# Ribosome-binding factor A and a nanobody: reading the interface residue by residue

## The helix, the strands and the starting contacts

One glutamate on a helix organizes much of the site studied here: an acidic side chain beside nonpolar neighbours, met by a whole loop of the binder. The target is ribosome-binding factor A from the Parcubacteria group, a small protein that assists maturation of the small ribosomal subunit. The binder is a nanobody. Every structure here is computed, and each change in binding is a model's estimate from a predicted interface, not a measurement; whether any of these designs really binds is unknown.

Target sequence: MTTRQEKVGNLIKELAAYYIETQTNRTALITVTHATVSKDLKNATIYITVLPEDKEQAVLDFVKRKRADMRNYLKKKMDTKIIPFIDLEIDLGEKNRQLIDRLSKEI

Starting nanobody, the first template: EVQLVESGGGLVQTGGSLRLSCTASGSTFIRNPAGWYRQVPGTQYELVAGIGSFGFINYEDSVKGRFTISRDNAKNTLYLQMNSLKPEDTGMYYCAGIDHSLYAYSWGQGTQVTVSS

Backbone model:
């Protein structure tokens, strides 16, 4: 069973991945790993990974500058009543969980 | 865990050509971003050529028109055809691909490309 938030998140993930891939002048490999959407469908967060890791902030800054253009792309491709405002973050997944575990033991 | 093995490097004169190959184990290049990086000793890694999940390709400006990235899904192999080589192309070339988990990339040990004057 798939919720409406999950369906919208999956659609945004796919559309954002395609949009980012069409952008030229990238200096890193960029992957969109997933997207989350708020319950009211007004806000979404797109998560990315970047290689090499030392390019993460530069890539994040680049894609954040594209947020308005990306949202316009979503407007053209989605048939939903509400198009969420979007933001982007580095996917910290397993790295963040392991860091939190380490910090918890040291405190 | 993905293991990547690069081959095809060597010594070549200016204007020459080389074809680099990278074979992946434990994962595939299909539907995953992959690319070639190079490093001149004492410098940062630079993305030379990348291919995305949807097949869009990026090249560093200095290699555009001379290098061609491609992949062969049946062989699980990524290629870099390097033509019109210049001394500035000298460096260690690395193949990079994504981990099964999509939270990390892996690269191989590299293959040396040396372009003489």
């Amino acid at each position: 069973m798939t919720t409406r938030q999950e369906k919208v998140g999956n659609l945004i993930k796919e559309l954002a991945a395609y949009y980012i891939e069409t952008q030229t002048n990238r200096t890193a490999l960029i992957t969109v790993t997933h997207a989350t959407v708020s319950k009211d469908l007004k806000n979404a967060t797109i998560y990315i990974t970047v290689l090499p890791e030392d390019k993460e902030q530069a890539v994040l800054d680049f894609v954040k500058r594209k947020r308005a253009d990306m949202r316009n792309y979503l407007k053209k491709k989605m048939d939903t009543k509400i198009i969420p405002f979007i933001d982007l973050e580095i996917d910290l997944g397993e790295k963040n969980r392991q860091l939190i575990d380490r910090l918890s033991k040291e405190i | 865990e993905v293991q990547l093995v690069e081959s095809g490097g060597g010594l070549v004169q200016t204007g020459g050509s080389l074809r680099l190959s990278c074979t992946a184990s434990g994962s595939t290049f299909i539907r995953n971003p992959a690319g070639w990086y190079r490093q001149v000793p004492g410098t940062q890694y630079e993305l030379v050529a990348g291919i995305g999940s949807f097949g869009f390709i990026n090249y560093e400006d200095s290699v555009k028109g001379r290098f061609t990235i491609s992949r062969d899904n049946a062989k699980n192999t990524l290629y870099l055809q390097m033509n019109s080589l210049k001394p500035e192309d000298t460096g260690m070339y690395y193949c990079a691909g994504i981990d099964h988990s999509l939270y990390a990339y892996s690269w191989g040990q590299g293959t040396q490309v040396t372009v003489s004057s």

Residues are numbered sequentially along each chain. The glutamate is the target's Glu21. In the starting model, the binder's Ser53, Phe54, Gly55 and Phe56, all in CDR2, hydrogen-bond to it through their backbones. Phe54 also packs on the target's Ala17 and Tyr18, and Phe56 on Tyr18 and Thr22. Framework residues Tyr37 and Leu47 cover the target's Leu29 and its surroundings, while Trp107 packs on Leu51. From CDR3, Ile98 and Tyr105 reach the target's Thr31, and Tyr103 packs on Glu94.

## The CDR2 turn and the CDR1 loop

The first round tests Gly52Lys, in CDR2. The glycine only grazes the target's Glu21. The predicted affinity flag points down, by a large margin, and the template stands. The model no longer places the binder with confidence, so the new contacts cannot be read. A lysine near a glutamate might be expected to help by charge; perhaps the long side chain does not fit where glycine did.

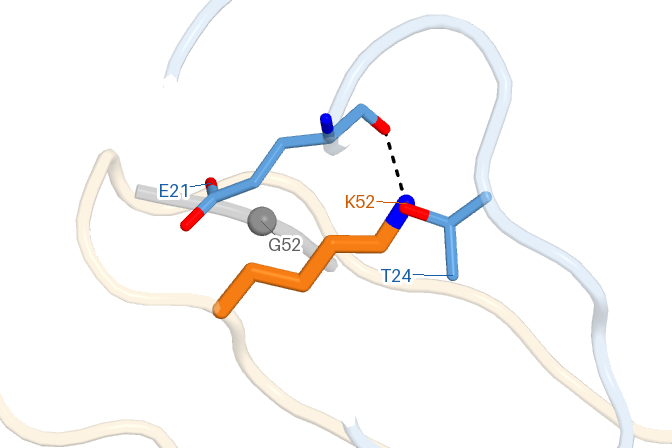
Close-up of Gly52Lys, with the old side chain in gray, the new one in orange, and the target's Glu21 and Thr24 in blue. In every panel, a dashed line is a polar contact in that particular model; the text follows the consensus of the predictions, so the two can differ.

The next round makes the replacement Ala34Ser in CDR1, where alanine lightly brushes the target's Leu29. Applied to this binder, it is predicted to yield affinity about equal to the template's, which is kept. Ser34 brushes Leu29 just as lightly. The two side chains are similar in size, which probably explains the small effect.

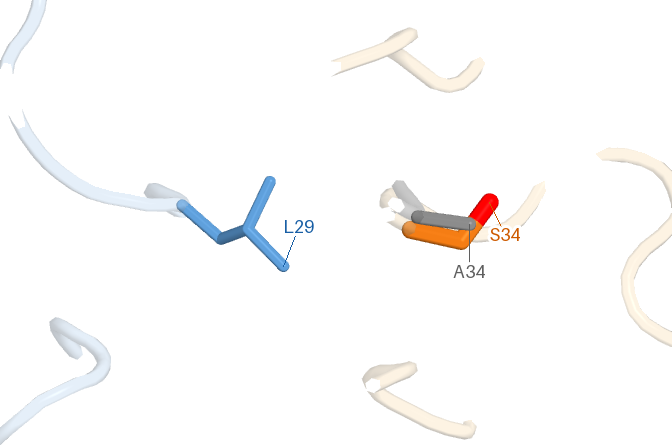
Close-up of Ala34Ser beside the target's Leu29.

Three CDR2 replacements now arrive together: Gly52Lys, Ser53Tyr and Phe54Leu. In the template, Gly52 skims Glu21, Ser53 holds it by a backbone hydrogen bond, and Phe54 does the same while packing on Ala17, Tyr18 and Glu21. Incorporating all three is predicted to reduce affinity greatly, so the template is unchanged. No trustworthy placement emerges. Gly52Lys alone gave a similar result and may suffice to explain this one; the other two cannot be judged here.

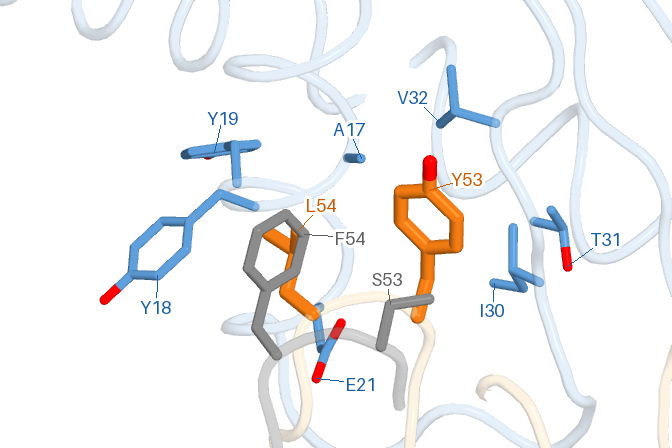
Close-up of Phe54Leu and Ser53Tyr, the variant laid onto the earlier design's pose, near the target's Ala17, Tyr18 and Glu21.

In CDR1, Pro33Phe replaces a proline that makes slight contact with the target's Ile30 and Thr31. A note on this replacement: it is expected to weaken affinity severely, and the template remains. Again the model settles on no reliable pose. The larger aromatic ring may simply be too bulky for this spot.

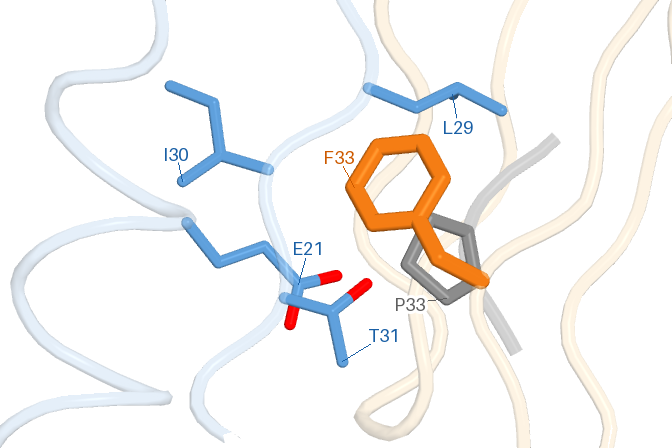
Close-up of Pro33Phe near the target's Glu21, Leu29, Ile30 and Thr31.

## The CDR3 tip and the acidic patch

The following round changes three CDR3 residues: Ile98Tyr, Leu102Arg and Tyr103Arg. Ile98 packs on the target's Thr31, Leu102 has no lasting contact, and Tyr103 packs on Glu94. I would call the trio a winner in prediction: the modelled affinity is clearly better, and all three pass into the new template. Tyr98 packs on Thr31, Thr33 and Thr49. Arg102 forms a salt bridge with Glu94, although the target's Arg97, of like charge, lies close. Arg103 forms one with Asp91 and packs on Thr33. Nearby, Ala104 now packs on Glu94 and Tyr105 on Thr49. Opposite charges plausibly contribute, but the round cannot divide the credit.

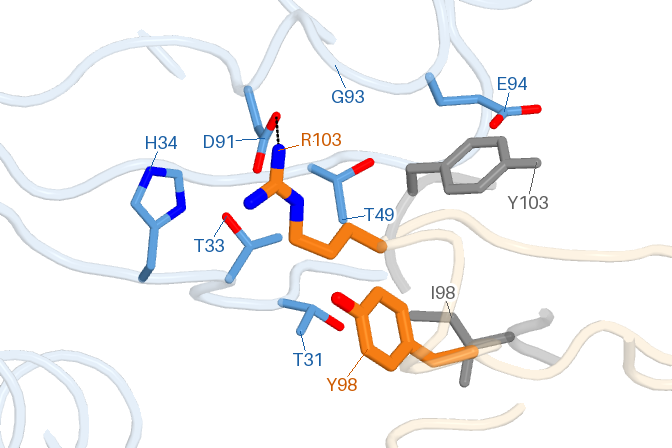
Close-up of Tyr103Arg and Ile98Tyr near the target's Thr31, Thr33, Thr49, Asp91 and Glu94.

## CDR2 against the Glu21 helix

Ser53Tyr returns, this time alone. Ser53 contributes a backbone hydrogen bond to Glu21. The replacement merits discussion mainly because the model expects no real change in binding; the template keeps its serine. Tyr53 preserves the same backbone bond, and the binder's Pro33 gains packing on Thr31. Since the backbone makes the key contact, the side chain probably matters little.

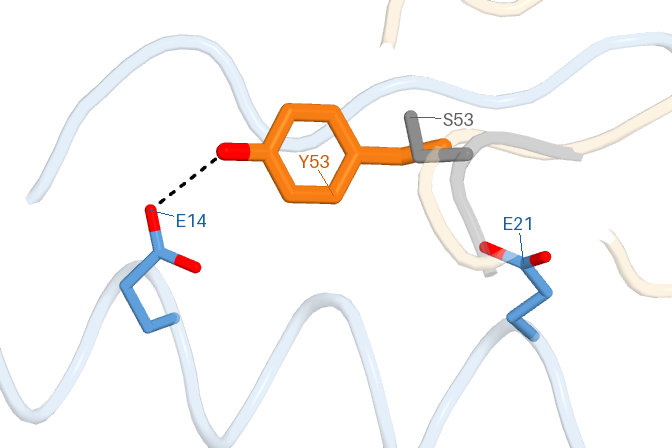
Close-up of Ser53Tyr near the target's Glu14 and Glu21.

One position along, Phe54Asn replaces the aromatic residue that packs on Ala17, Tyr18 and Glu21 and bonds to Glu21 through its backbone. The affinity flag is down, and the predicted loss is large; Phe54 stays. Asn54 keeps the backbone bond and even adds a side-chain hydrogen bond to Glu21, as does Ser53. It loses the packing on Ala17, however, while Gly55 loses its backbone bond to Glu21 and Arg103 its packing on Thr33. The likely reason is that a smaller, polar side chain covers the nonpolar surface less well.

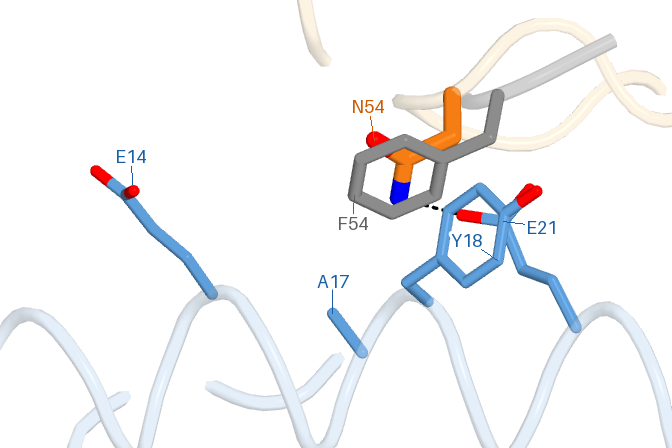
Close-up of Phe54Asn near the target's Glu14, Ala17, Tyr18 and Glu21.

## Tyr105 over the strands

Tyr105Arg alters a CDR3 residue that packs on the target's Leu29, Thr31, Thr49 and Leu51 and hydrogen-bonds to Thr31. Applied to this binder, it is predicted to yield a far looser one, and the template is retained. Arg105 gains much on paper: salt bridges with Glu53 and Glu94, a side-chain hydrogen bond to the backbone of Val50, and a backbone bond to Glu94. Yet it keeps only Leu51 from the tyrosine's packing, and Tyr98 and Arg103 lose contacts with Thr49 and Thr33. The new charge pairs apparently do not repay the lost aromatic packing.

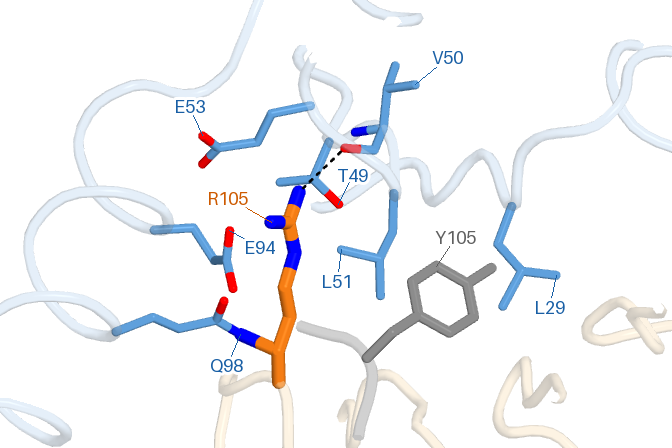
Close-up of Tyr105Arg near the target's Leu29, Thr49, Val50, Leu51, Glu53 and Glu94.

## CDR1, away from the contact surface

Phe29Asp concerns a CDR1 residue with no lasting contact to the target. Incorporating it is predicted to improve affinity plainly, and Asp29 enters the template. The aspartate touches nothing steadily either. Elsewhere, Asn32 packs on Thr31, Pro33 packs on Ile30, and Arg102 adds a backbone-to-backbone hydrogen bond with Glu94; against this, Gly55 and Phe56 lose their backbone bonds to Glu21, and Ala104 its packing on Glu94. These mixed shifts do not explain the gain.

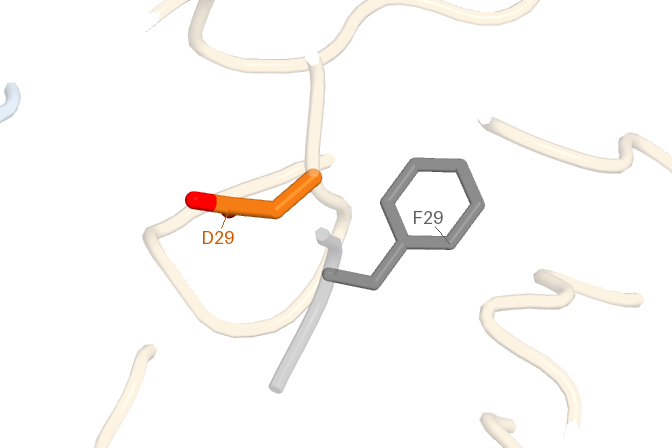
Close-up of Phe29Asp, the old binder laid onto the new pose, with no target residue close enough to be drawn.

## Tyr98 and its neighbours across the threonines

Another round combines Gly35Ala in CDR1, Asn58Ile in CDR2 and Tyr98Ile in CDR3. Gly35 barely meets Leu29, Asn58 packs on the target's Arg26, and Tyr98 spans Thr31, Thr33 and Thr49. Of this set, the note must be that predicted affinity weakens greatly; the template is unaltered. The binder's pose shifts. Ala35 now packs on Leu29 and Ile58 still packs on Arg26, but Ile98 retains only Thr31. Pro33 exchanges Ile30 for Leu29, and Tyr37 loses both its packing on Leu29 and its side-chain bond to the backbone of Leu51. The smaller contact of Ile98 may contribute, though no single replacement can be blamed.

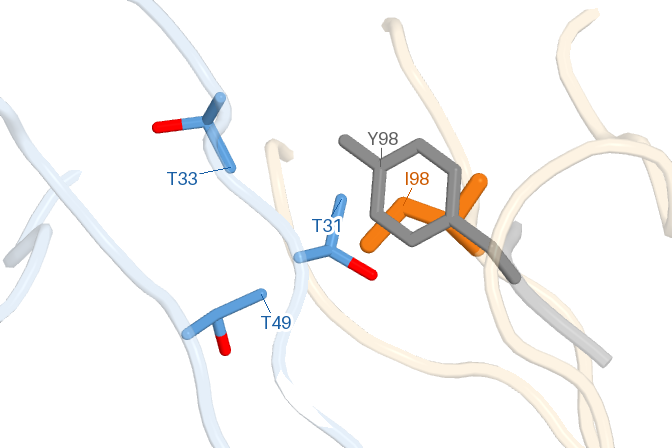
Close-up of Tyr98Ile near the target's Thr31, Thr33 and Thr49.

Ala104Arg follows in CDR3, where the alanine is only in light contact with Thr49 and Glu94. I would call it neutral: the modelled affinity hardly moves, and Ala104 stays. Arg104 forms a salt bridge with Glu53 but sits close to the target's Lys95, and Pro33 gains packing on Thr31. Attraction to one charge and repulsion from the other may roughly cancel.

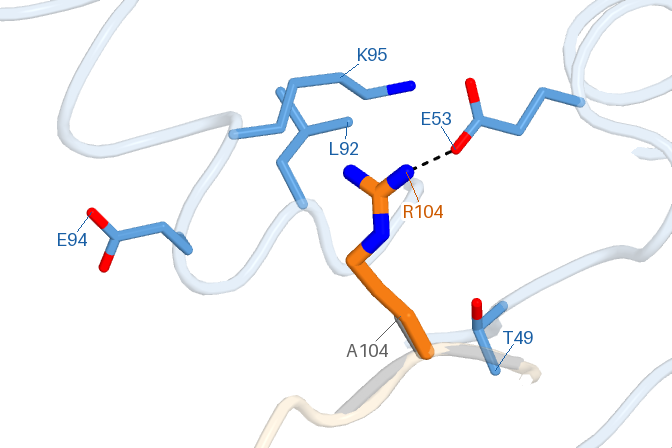
Close-up of Ala104Arg near the target's Thr49, Glu53, Glu94 and Lys95.

The next set is Gly55Phe, Tyr98Pro and Arg102Gln. Gly55 skirts Glu21, Tyr98 packs on the three threonines, and Arg102 holds Glu94 by a salt bridge, packing and a backbone bond. The combination calls for discussion as a predicted large loss of binding, and it is not adopted. Phe55 gains nothing over glycine, Pro98 merely grazes Thr31, and Gln102 leaves Glu94 for faint contacts with Lys13 and the threonines. Arg103 picks up packing on Glu94, while Asn32 and Tyr105 lose theirs on Thr31. Losing the charge pair at Glu94 is one likely factor among the three changes.

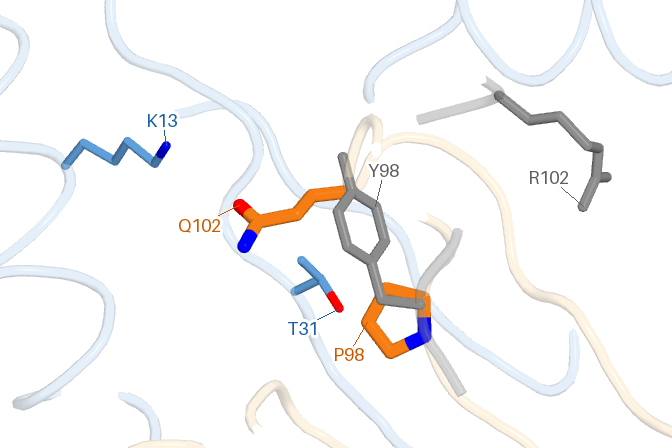
Close-up of Arg102Gln and Tyr98Pro, the old binder laid onto the new pose, near the target's Lys13 and Thr31.

Asn32Phe, Gly35Leu and Tyr98Thr are then tried together. Asn32 packs on Thr31, Gly35 just reaches Leu29, and Tyr98 covers its threonines. The flag for predicted affinity is again down, and steeply; the template holds. With no dependable pose, there are no contacts to compare. Added bulk at position 35 and lost aromatic surface at 98 are both possible causes.

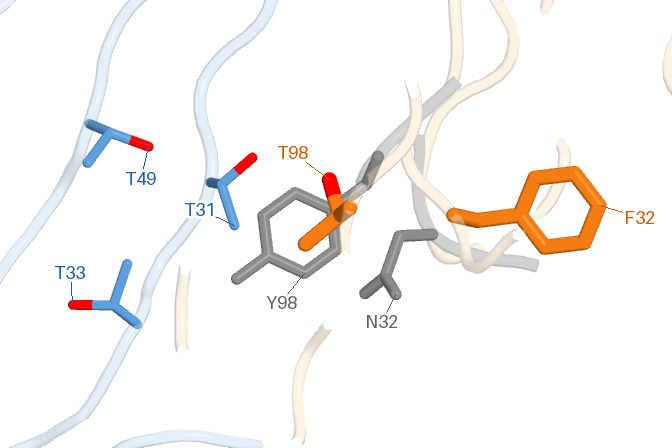
Close-up of Tyr98Thr and Asn32Phe near the target's Thr31, Thr33 and Thr49.

A related set pairs Gly35Val with Tyr98Leu and Tyr105Thr. The old residues are the glycine near Leu29, the tyrosine over the threonines, and the tyrosine that packs on Leu29, Thr31, Thr49 and Leu51 and bonds to Thr31. Applied to this binder, the set is predicted to yield much looser binding, leaving the template as it was. The placement is too uncertain to interpret. Removing two aromatic rings at once is a plausible cause, but not an isolated one.

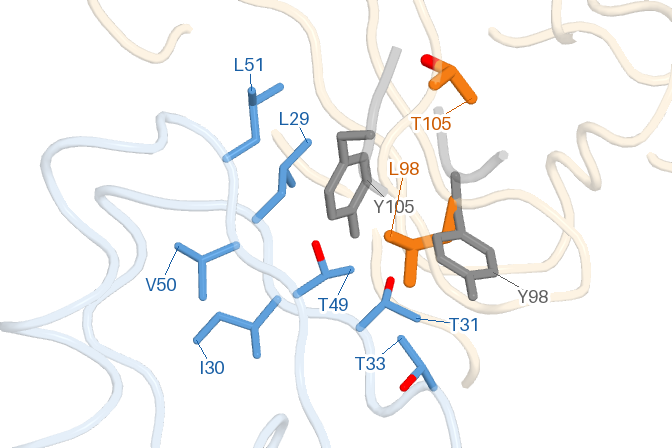
Close-up of Tyr105Thr and Tyr98Leu, the variant laid onto the earlier design's pose, near the target's Leu29, Thr31, Thr49 and Leu51.

Tyr98Ala, Arg102Glu and Tyr105Asp change the same two tyrosines and the arginine paired with Glu94. Incorporating them is predicted to reduce affinity drastically, and none is carried forward. The model offers no firm pose. Negative charges placed near an acidic patch would be expected to repel it, though the lost tyrosines may matter as much.

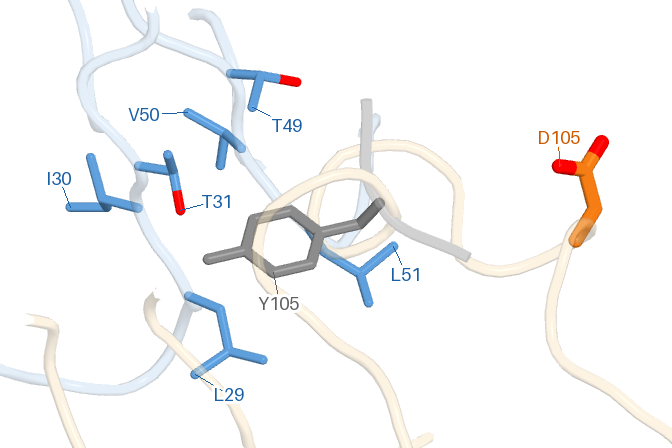
Close-up of Tyr105Asp, the variant laid onto the earlier design's pose, near the target's Leu29, Thr31, Thr49 and Leu51.

## The start of CDR2

Gly50Tyr replaces a CDR2 glycine that makes no steady contact with the target. Of this replacement, the note is that it improves predicted affinity plainly, and Tyr50 joins the template. The new ring packs on Arg26 and Leu29. Ser53 adds a side-chain hydrogen bond to Glu21, Phe56 packs on Arg26, and Ala104 packs on Glu94, while Pro33 loses Ile30 and Arg102 its backbone bond with Glu94. An aromatic side chain filling previously unused space is the likely reason.

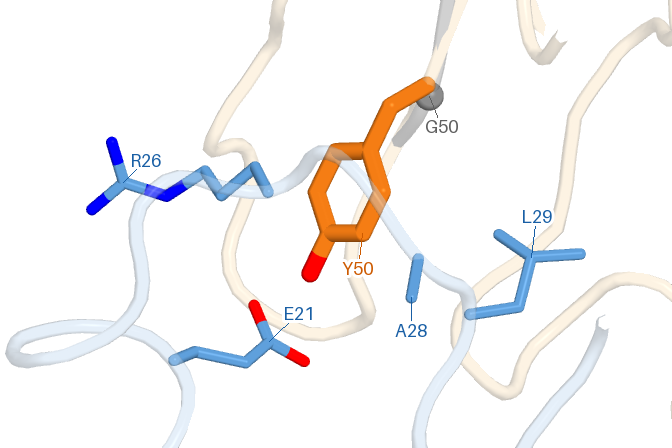
Close-up of Gly50Tyr near the target's Glu21, Arg26, Ala28 and Leu29.

This template is the overall best, predicted to bind far better than the starting design. It carries Phe29Asp, Gly50Tyr, Ile98Tyr, Leu102Arg and Tyr103Arg.

Final nanobody: EVQLVESGGGLVQTGGSLRLSCTASGSTDIRNPAGWYRQVPGTQYELVAYIGSFGFINYEDSVKGRFTISRDNAKNTLYLQMNSLKPEDTGMYYCAGYDHSRRAYSWGQGTQVTVSS

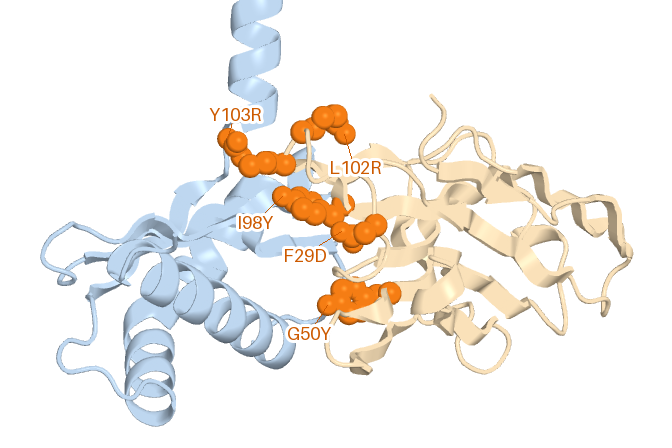
The whole final complex, with the target in pale blue, the binder in pale orange, and the side chains that differ from the start as orange spheres.

## What this target wants from a binder

The predictions favor a broad aromatic and nonpolar contact flanked by well-placed charges. On the helix, position 54 favors phenylalanine: asparagine fails there alone despite an extra hydrogen bond. Position 53 tolerates serine or tyrosine, since its backbone holds Glu21. Position 50 favors tyrosine, over Arg26 and Leu29.

Over the strands, Tyr105 is best kept; arginine alone costs much, and the sets with threonine or aspartate also fail. Tyr98 is favored with less certainty, because its replacements were always tested in company. Tyr37, Leu47 and Trp107 support this surface in the models but were never varied. At the acidic patch, arginines at 102 and 103 suit Glu94 and Asp91, though their separate worth is unproven.

The predictions advise against lysine at 52 and phenylalanine at 33, and suggest caution about enlarging Gly35, which was altered only within failing sets. Positions 34 and 104 accept the single changes tried without clear gain. Asp29 is favored too, for reasons the contacts do not reveal.